Changing a nanobody against a fascin domain-containing protein

The surface covered by the binder was a largely aromatic patch of loops and strands, with a short helix at one edge, on a fascin domain-containing protein from the fungal order Xylariales. All structures and outcomes described here were computed, and none was measured in a laboratory.

Target sequence: MDNPWENEDNASIASPDTAAVYTPIHTTEQHVPSRDDPSGARDSVGSAPVPGGTYMIRHQASGNMLSLEQGQLKLRSSPQSGNHWNCIQNHGYFGFIETVSGNFLGRDGNYGFRAEARLHLLREWFIVTRAGDEGYHLQSPHWFSLRWVGIGEDGQTLIDVASIDHAALWKFVEL

Starting nanobody sequence: DVQLVESGGGLVQPGGSLRLSCAASESILSLFVMAWYRQGPGEQRELVAVIFPEGDTKYADSVKGRFTISRDNAKNMVYLLMSNLRPEDTAVYYCNRLFLGPWGQGTQVTVSS

This is the structural model for those sequences.
Amino acid sequence: MDNPWENEDNASIASPDTAAVYTPIHTTEQHVPSRDDPSGARDSVGSAPVPGGTYMIRHQASGNMLSLEQGQLKLRSSPQSGNHWNCIQNHGYFGFIETVSGNFLGRDGNYGFRAEARLHLLREWFIVTRAGDEGYHLQSPHWFSLRWVGIGEDGQTLIDVASIDHAALWKFVEL
Amino acid sequence: DVQLVESGGGLVQPGGSLRLSCAASESILSLFVMAWYRQGPGEQRELVAVIFPEGDTKYADSVKGRFTISRDNAKNMVYLLMSNLRPEDTAVYYCNRLFLGPWGQGTQVTVSS
């Protein structure tokens, strides 16, 4: 019954940036097929998340875990709770649900991220792309472009970045 | 996995029209956000038109008013009707689910004298 496109970004994206109506610095190739030797590379970088699985989502550079604490989405070194994420996939797009709250990871509409949504709509869509042997990138659709999930200056918050050079690398640690 | 095959390209004069087709191997196109892209000589692939499961459409400014994306779910087809074609519309045109790969061979559109 609900139209998944109706409530979010439609009104706010109706007028795309005129200088960048189509500015895909990033290629449109979303999920690059794994180039792993089945016996080797899987151990060092792990596998892409599998729909139905539950994962901790680890920021590779810091070792910190993506956590939802008291409604706040942060990277934590020793999270007490809020760091388990159910992976789903709808229409080819990944979604991540924090297991205690039932909230979807998603864009907050202000170049950041939150976990407050109950549905898997455009803001809660993710594309998971292997970055060689370094881990995975997470990308979030923004109408005609993709942006990456990055880390803010505080080292704790997630931000939406336009360049792969500023994108965070992630590992999905299966429970 | 859904396989998508583009067709309908060709040589056309400026101001002409052409209809591109995108055939799917499975009957699930109605669930996806479908898109047409194009890649001109020496250029990066760019998004041209998008059609959502509920029928809403969005277009790049360069083609707005001239191109129409549509779908026929019964035939597992997505179309791009191109009108008032210009030389700068010359490109290989690709169909895919929005932001998902992999890419097919595409279909060449050439707008020339």

Residues are numbered sequentially along each chain, without an antibody numbering scheme. The nanobody began with CDR1 against target H91 and W125, CDR2 against W5, W143 and F144, and CDR3 against G92, Y93, I127 and the stretch from P141 to L146. Every change was made in the binder, and each mutant was compared with the parent, meaning the best design up to that point.

1. F52→P and Y59→I were made together in CDR2, where F52 had rested on target W5 and Y59 had only grazed F144. The mutant showed greatly improved predicted binding and became the parent. The binder shifted, bringing P52 and V50 against target W143, and its Y37 and R45 against target Y22. I59 still only grazed F144. A compact proline may have let the loop settle closer, although this pair alone could not assign credit.

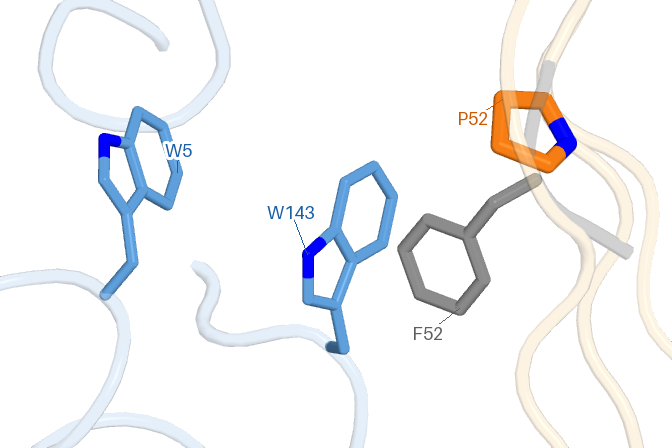
F52→P beside target W5 and W143, with the old side chain in gray, the new one in orange and target residues in blue. Throughout, dashed lines are the polar contacts of just the one model drawn; the text follows the consensus of the predictions, so the two can differ.

2. L98→T changed a CDR3 residue that lay against target W143 and hydrogen-bonded to Y93 through its backbone. The model expected binding to fall sharply. It could not place the mutant reliably, so the new contacts were unknown. Threonine is shorter and more polar than leucine, and probably made a poor partner for the tryptophan ring.

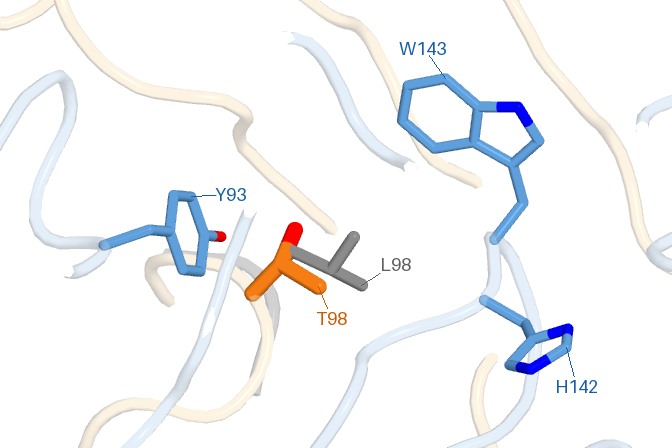
L98→T near target Y93, H142 and W143, overlaid on the parent's pose.

3. V50→D replaced a CDR2 valine that sat against target W143 and F144. The predicted outcome was a large loss of binding. No dependable pose emerged. A carboxylate is costly to remove from water, and these aromatic rings would probably have offered little in return.

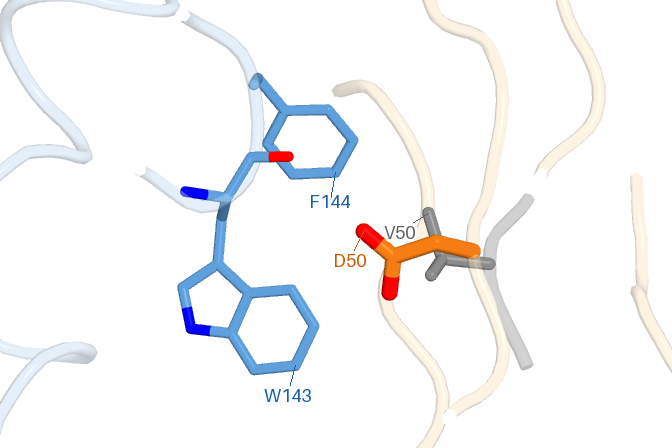
V50→D near target W143 and F144.

4. F99→K altered the CDR3 ring that nestled among target P141, W143, F144, S145 and L146. With lysine swapped in, the nanobody ended up a much weaker binder in the prediction. Its position on the target became uncertain. A flexible, charged chain was probably unable to replace a broad ring in this mostly nonpolar hollow.

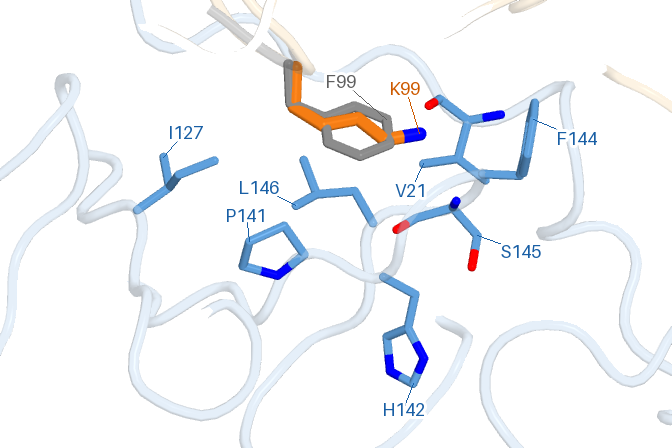
F99→K near target I127, P141, F144, S145 and L146, overlaid on the parent's pose.

5. F32→T in CDR1 was combined with L98→N in CDR3. F32 had leaned on target H91, while L98 touched W143 and made its backbone bond to Y93. The mutant showed greatly reduced predicted binding. There was no trustworthy pose to inspect. Both changes traded a hydrophobic side chain for a smaller polar one, and this mutant could not reveal which was responsible.

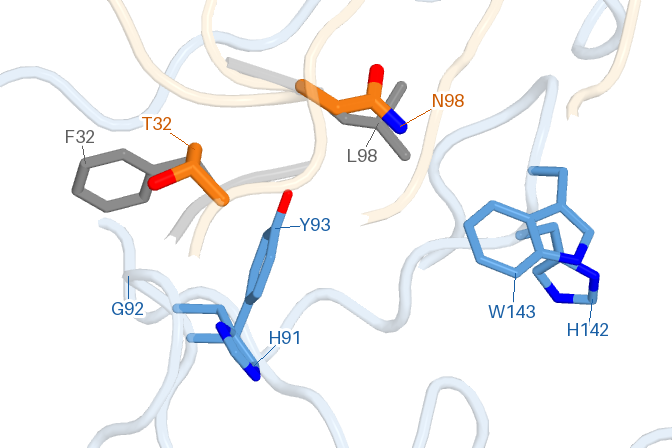
F32→T and L98→N near target H91, Y93 and W143, overlaid on the parent's pose.

6. I59→Y restored the original tyrosine at a CDR2 position where isoleucine just brushed target F144. The model expected binding to hold, and the parent was kept. Tyrosine also just brushed F144, and binder A60 lost its contact with that ring. Since undoing the change at 59 mattered so little, the gain in mutant 1 could be traced mainly to F52→P.

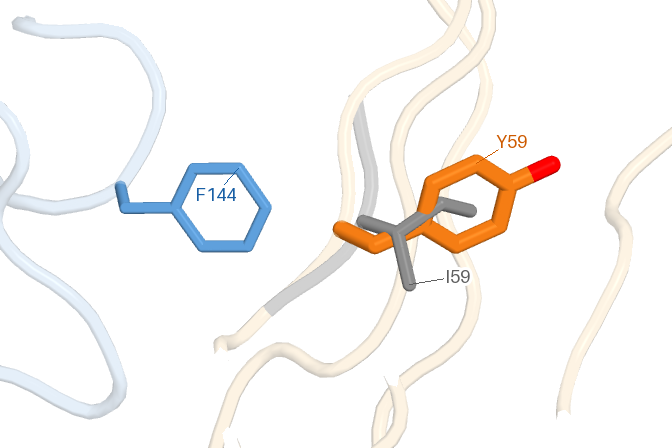
I59→Y beside target F144.

7. I59→H put a polar ring in place of the same isoleucine at the edge of target F144. The predicted outcome was no real change in binding, and I59 stayed. Histidine made equally little contact. Elsewhere, binder K58 gained a salt bridge to target E6, while R45 left target Y22. Position 59 seemed too peripheral for its chemistry to matter much.

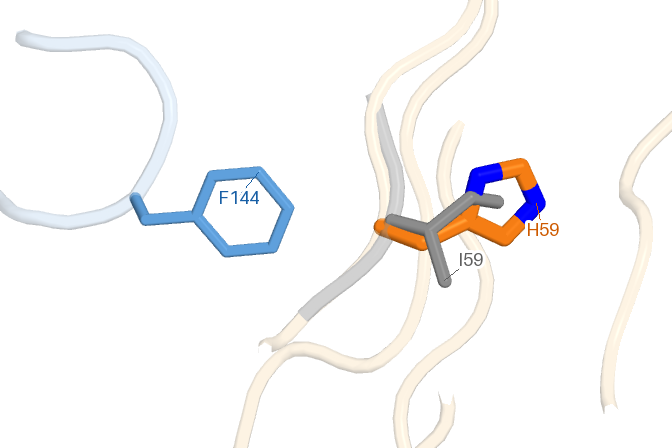
I59→H beside target F144.

8. G55→A added a methyl group to a CDR2 residue that had no consistent contact with the target. With alanine in place, the nanobody ended up a stronger binder in the prediction, and this mutant became the parent. A55 now lay against target W5. The methyl probably covered an exposed part of that ring, and replacing glycine may also have steadied the loop.

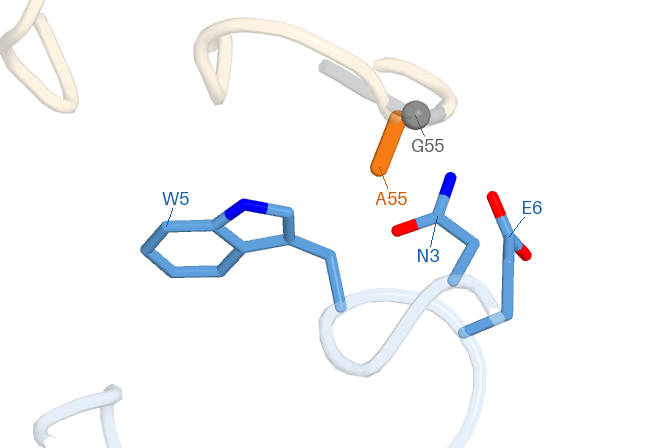
G55→A near target N3, W5 and E6.

9. L100→Y enlarged a CDR3 residue that fitted against target G92, Y93 and I127. The mutant showed much weaker predicted binding. Tyrosine touched G92 and hydrogen-bonded to its backbone, but no longer reached Y93 or I127. The pose moved, and binder V33 came away from target W5. The new bond apparently could not compensate for the close nonpolar fit of leucine.

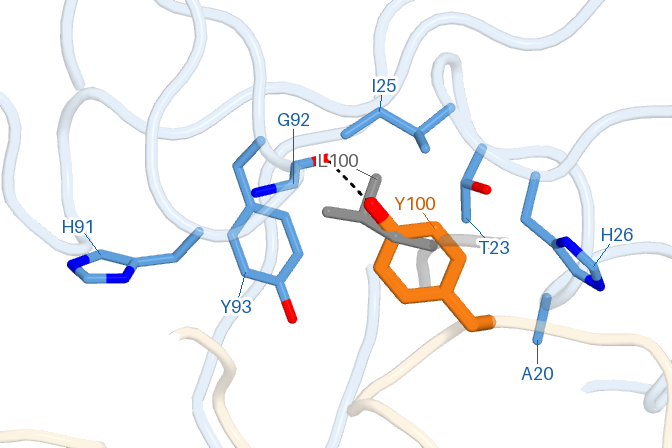
L100→Y near target I25, H91, G92 and Y93.

10. L100→G removed the same side chain from its seat on target G92, Y93 and I127. The model expected binding to fall steeply. The binder shifted again, and glycine made only a glancing contact with target Y22. Taken with the tyrosine mutant, this suggested a site that needed filling, but by something of about leucine's size and shape.

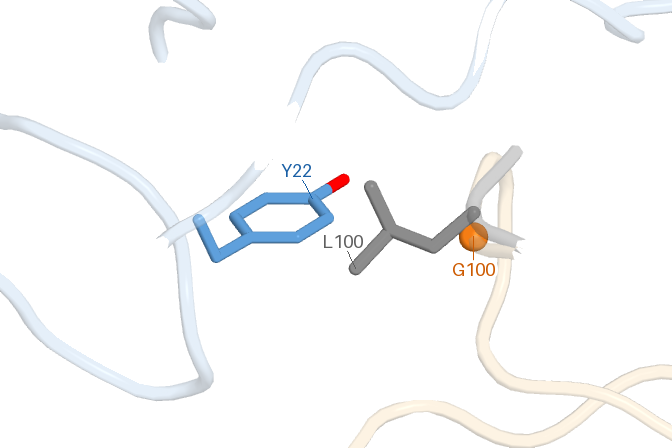
L100→G near target Y22.

11. K58→R exchanged one positive residue for another in CDR2, where lysine lay along target W143 and F144 and hydrogen-bonded to N10. The predicted outcome was a loss of binding. Arginine kept the aromatic contacts but lacked the bond to N10, and the backbone bond from binder E54 to target N3 also disappeared. The broader guanidinium group may have fitted this edge less well despite carrying the same charge.

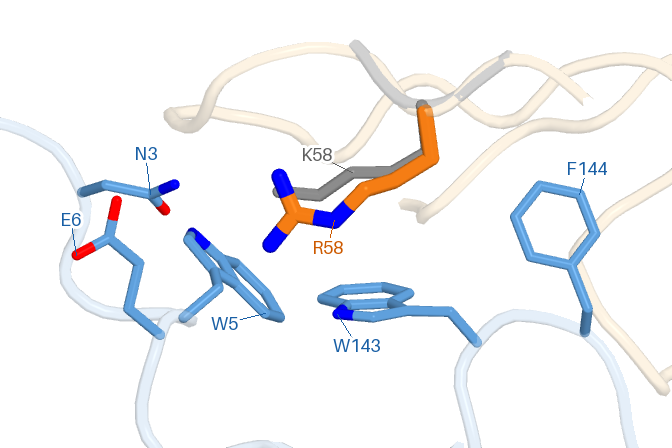
K58→R near target N3, E6, W143 and F144.

12. V50→Y placed a large ring where the CDR2 valine had met target W143 and F144. The swap left the nanobody a far weaker binder in the prediction. Tyrosine touched F144 but not W143, and the pose shifted so that binder P52 lost target W143 and P53 lost W5. The ring probably pushed CDR2 away. Together with V50→D, this pointed to a need for a side chain both small and nonpolar.

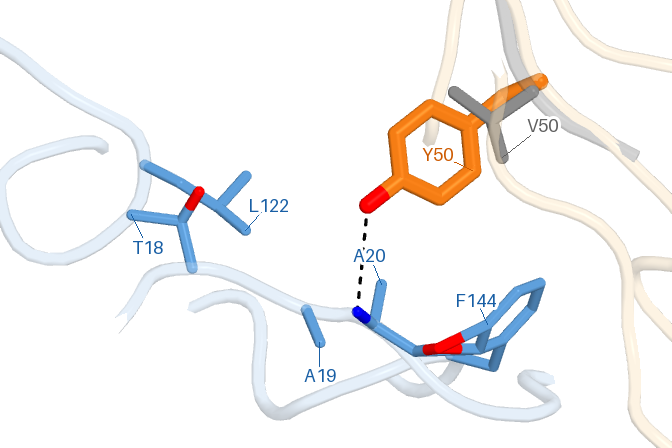
V50→Y near target A19, A20, L122 and F144.

13. P52→L replaced the CDR2 proline that rested on target W143. The mutant showed sharply reduced predicted binding. Leucine reached both W5 and W143, yet binder A55 lost its contact with W5 and E54 lost its backbone bond to N3. Like the original phenylalanine, leucine may have been too bulky here, or lacked the backbone restraint by which proline shapes a loop.

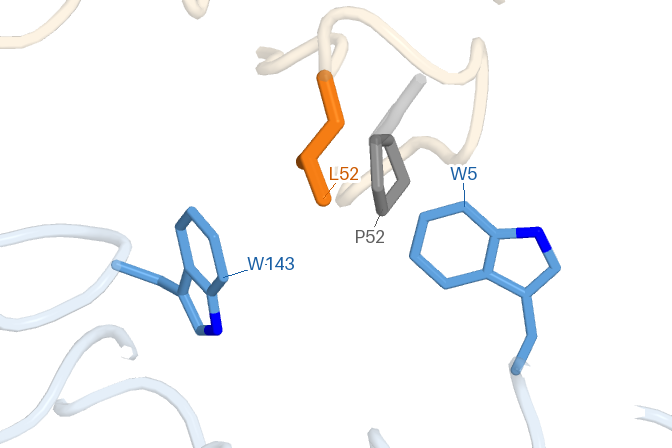
P52→L beside target W5 and W143.

14. F32→L in CDR1 was paired with L98→F in CDR3. F32 had touched target H91, and L98 had touched W143 while bonding to Y93 through its backbone. The model expected binding to stay about level, so neither change was kept. L32 remained on H91, and F98 preserved the old contacts while also reaching target L122, W125 and P141. However, binder F99 lost W143 and E54 lost N3. A larger hydrophobic residue seemed acceptable at 98, though the two changes might have offset each other.

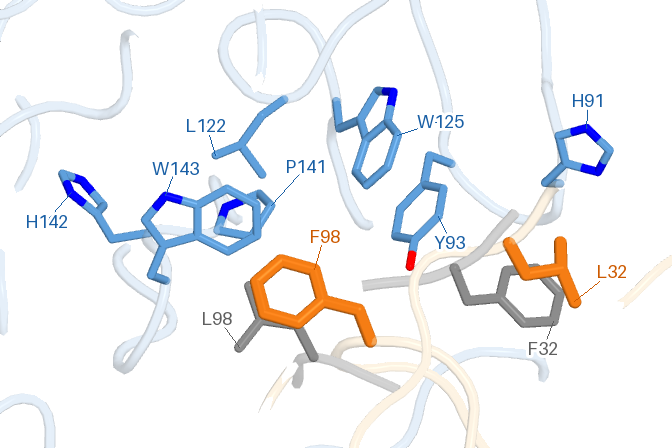
F32→L and L98→F near target H91, Y93, L122, W125, P141 and W143.

15. R97→L and F99→Y were combined in CDR3. R97 had skimmed target H26, H91, G92 and Y93, while F99 occupied the hollow lined by P141 and W143 to L146. The predicted outcome was essentially unchanged binding, and the parent stood. In a shifted pose, L97 had no lasting contact. Y99 stayed against P141, S145 and L146 and hydrogen-bonded to the backbone of W143 and S145. Keeping a ring at 99 probably preserved much of the fit, but the separate effects were unresolved.

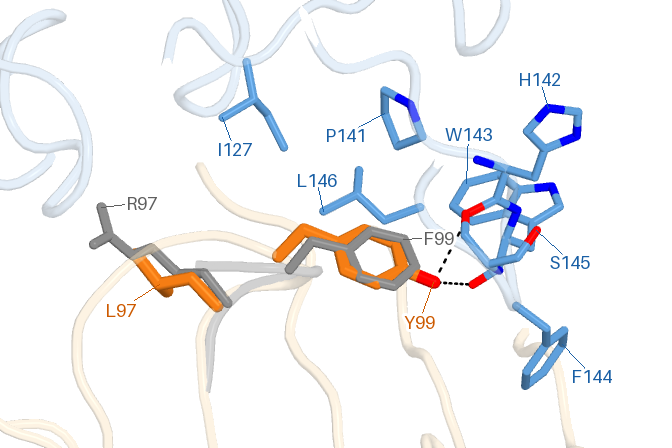
R97→L and F99→Y, with target P141, W143, F144, S145 and L146.

16. L98→N was made alone, replacing the leucine that lay on target W143 and made a backbone bond to Y93. With asparagine there, the nanobody ended up a weaker binder in the prediction. N98 kept the Y93 bond and added one to the backbone of W143, but gave up the nonpolar contact with that residue, and the pose moved. As with threonine, a small polar group seemed a poor substitute for leucine.

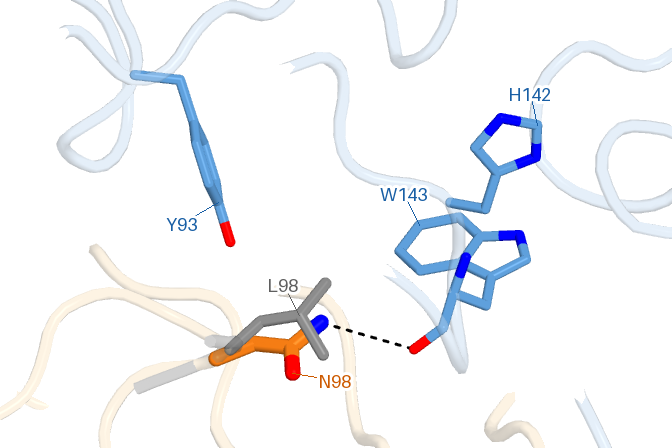
L98→N near target Y93, H142 and W143.

17. F32→T was made alone, shrinking the CDR1 residue that leaned on target H91. The mutant showed improved predicted binding and became the parent. T32 still touched H91, the pose shifted, and framework residue R45 came against target I25. The smaller side chain may have allowed better seating, though the contacts did not fully explain the gain. The loss in mutant 5 therefore probably came from L98→N or from the combination, bearing in mind that its parent lacked A55.

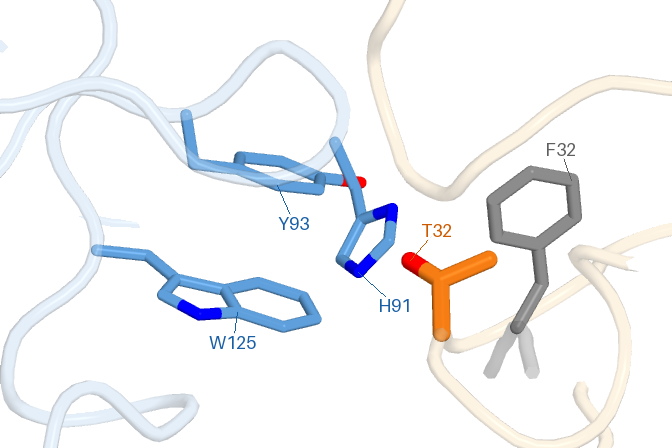
F32→T near target H91, Y93 and W125.

Mutant 17 was the best design overall, carrying F32→T, F52→P, G55→A and Y59→I. It was predicted to bind far better than the starting nanobody, and its interface was modelled with confidence.

Final nanobody sequence: DVQLVESGGGLVQPGGSLRLSCAASESILSLTVMAWYRQGPGEQRELVAVIPPEADTKIADSVKGRFTISRDNAKNMVYLLMSNLRPEDTAVYYCNRLFLGPWGQGTQVTVSS

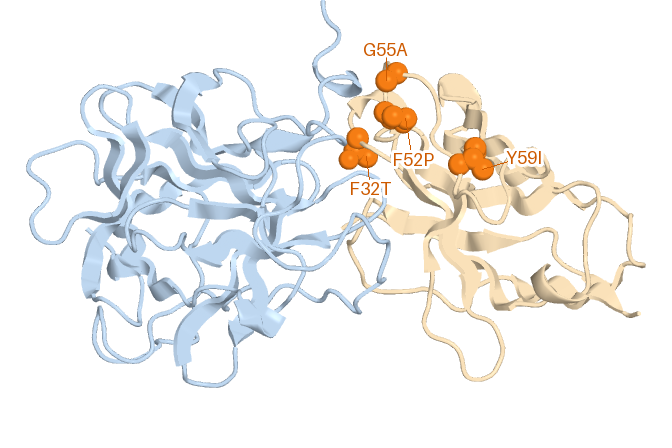
The whole final complex, with the target in pale blue, the binder in pale orange and the side chains that differ from the start as orange spheres.

The predictions favored a closely fitted, mostly nonpolar surface centered on target W143 and F144. In CDR3, they favored an aromatic ring at binder position 99 for the hollow from P141 to L146, and leucine at 100 against G92, Y93 and I127. Position 98 did best with a sizeable hydrophobic side chain, while its backbone bonded to target Y93.

In CDR2, compact residues were preferred: valine at 50 and proline at 52 against target W143, and alanine at 55 against W5. Lysine was favored over arginine at 58, and in the final model it lay along W143 and F144 and formed a salt bridge with E6. In CDR1, threonine at 32 suited target H91 better than phenylalanine. Position 59 tolerated every residue tried.

The changes to avoid, according to the predictions, were aspartate at 50, lysine at 99, small polar residues at 98, extra bulk at 50, 52 or 100, and removal of the side chain at 100. A new hydrogen bond did not make up for a lost hydrophobic fit at either 98 or 100.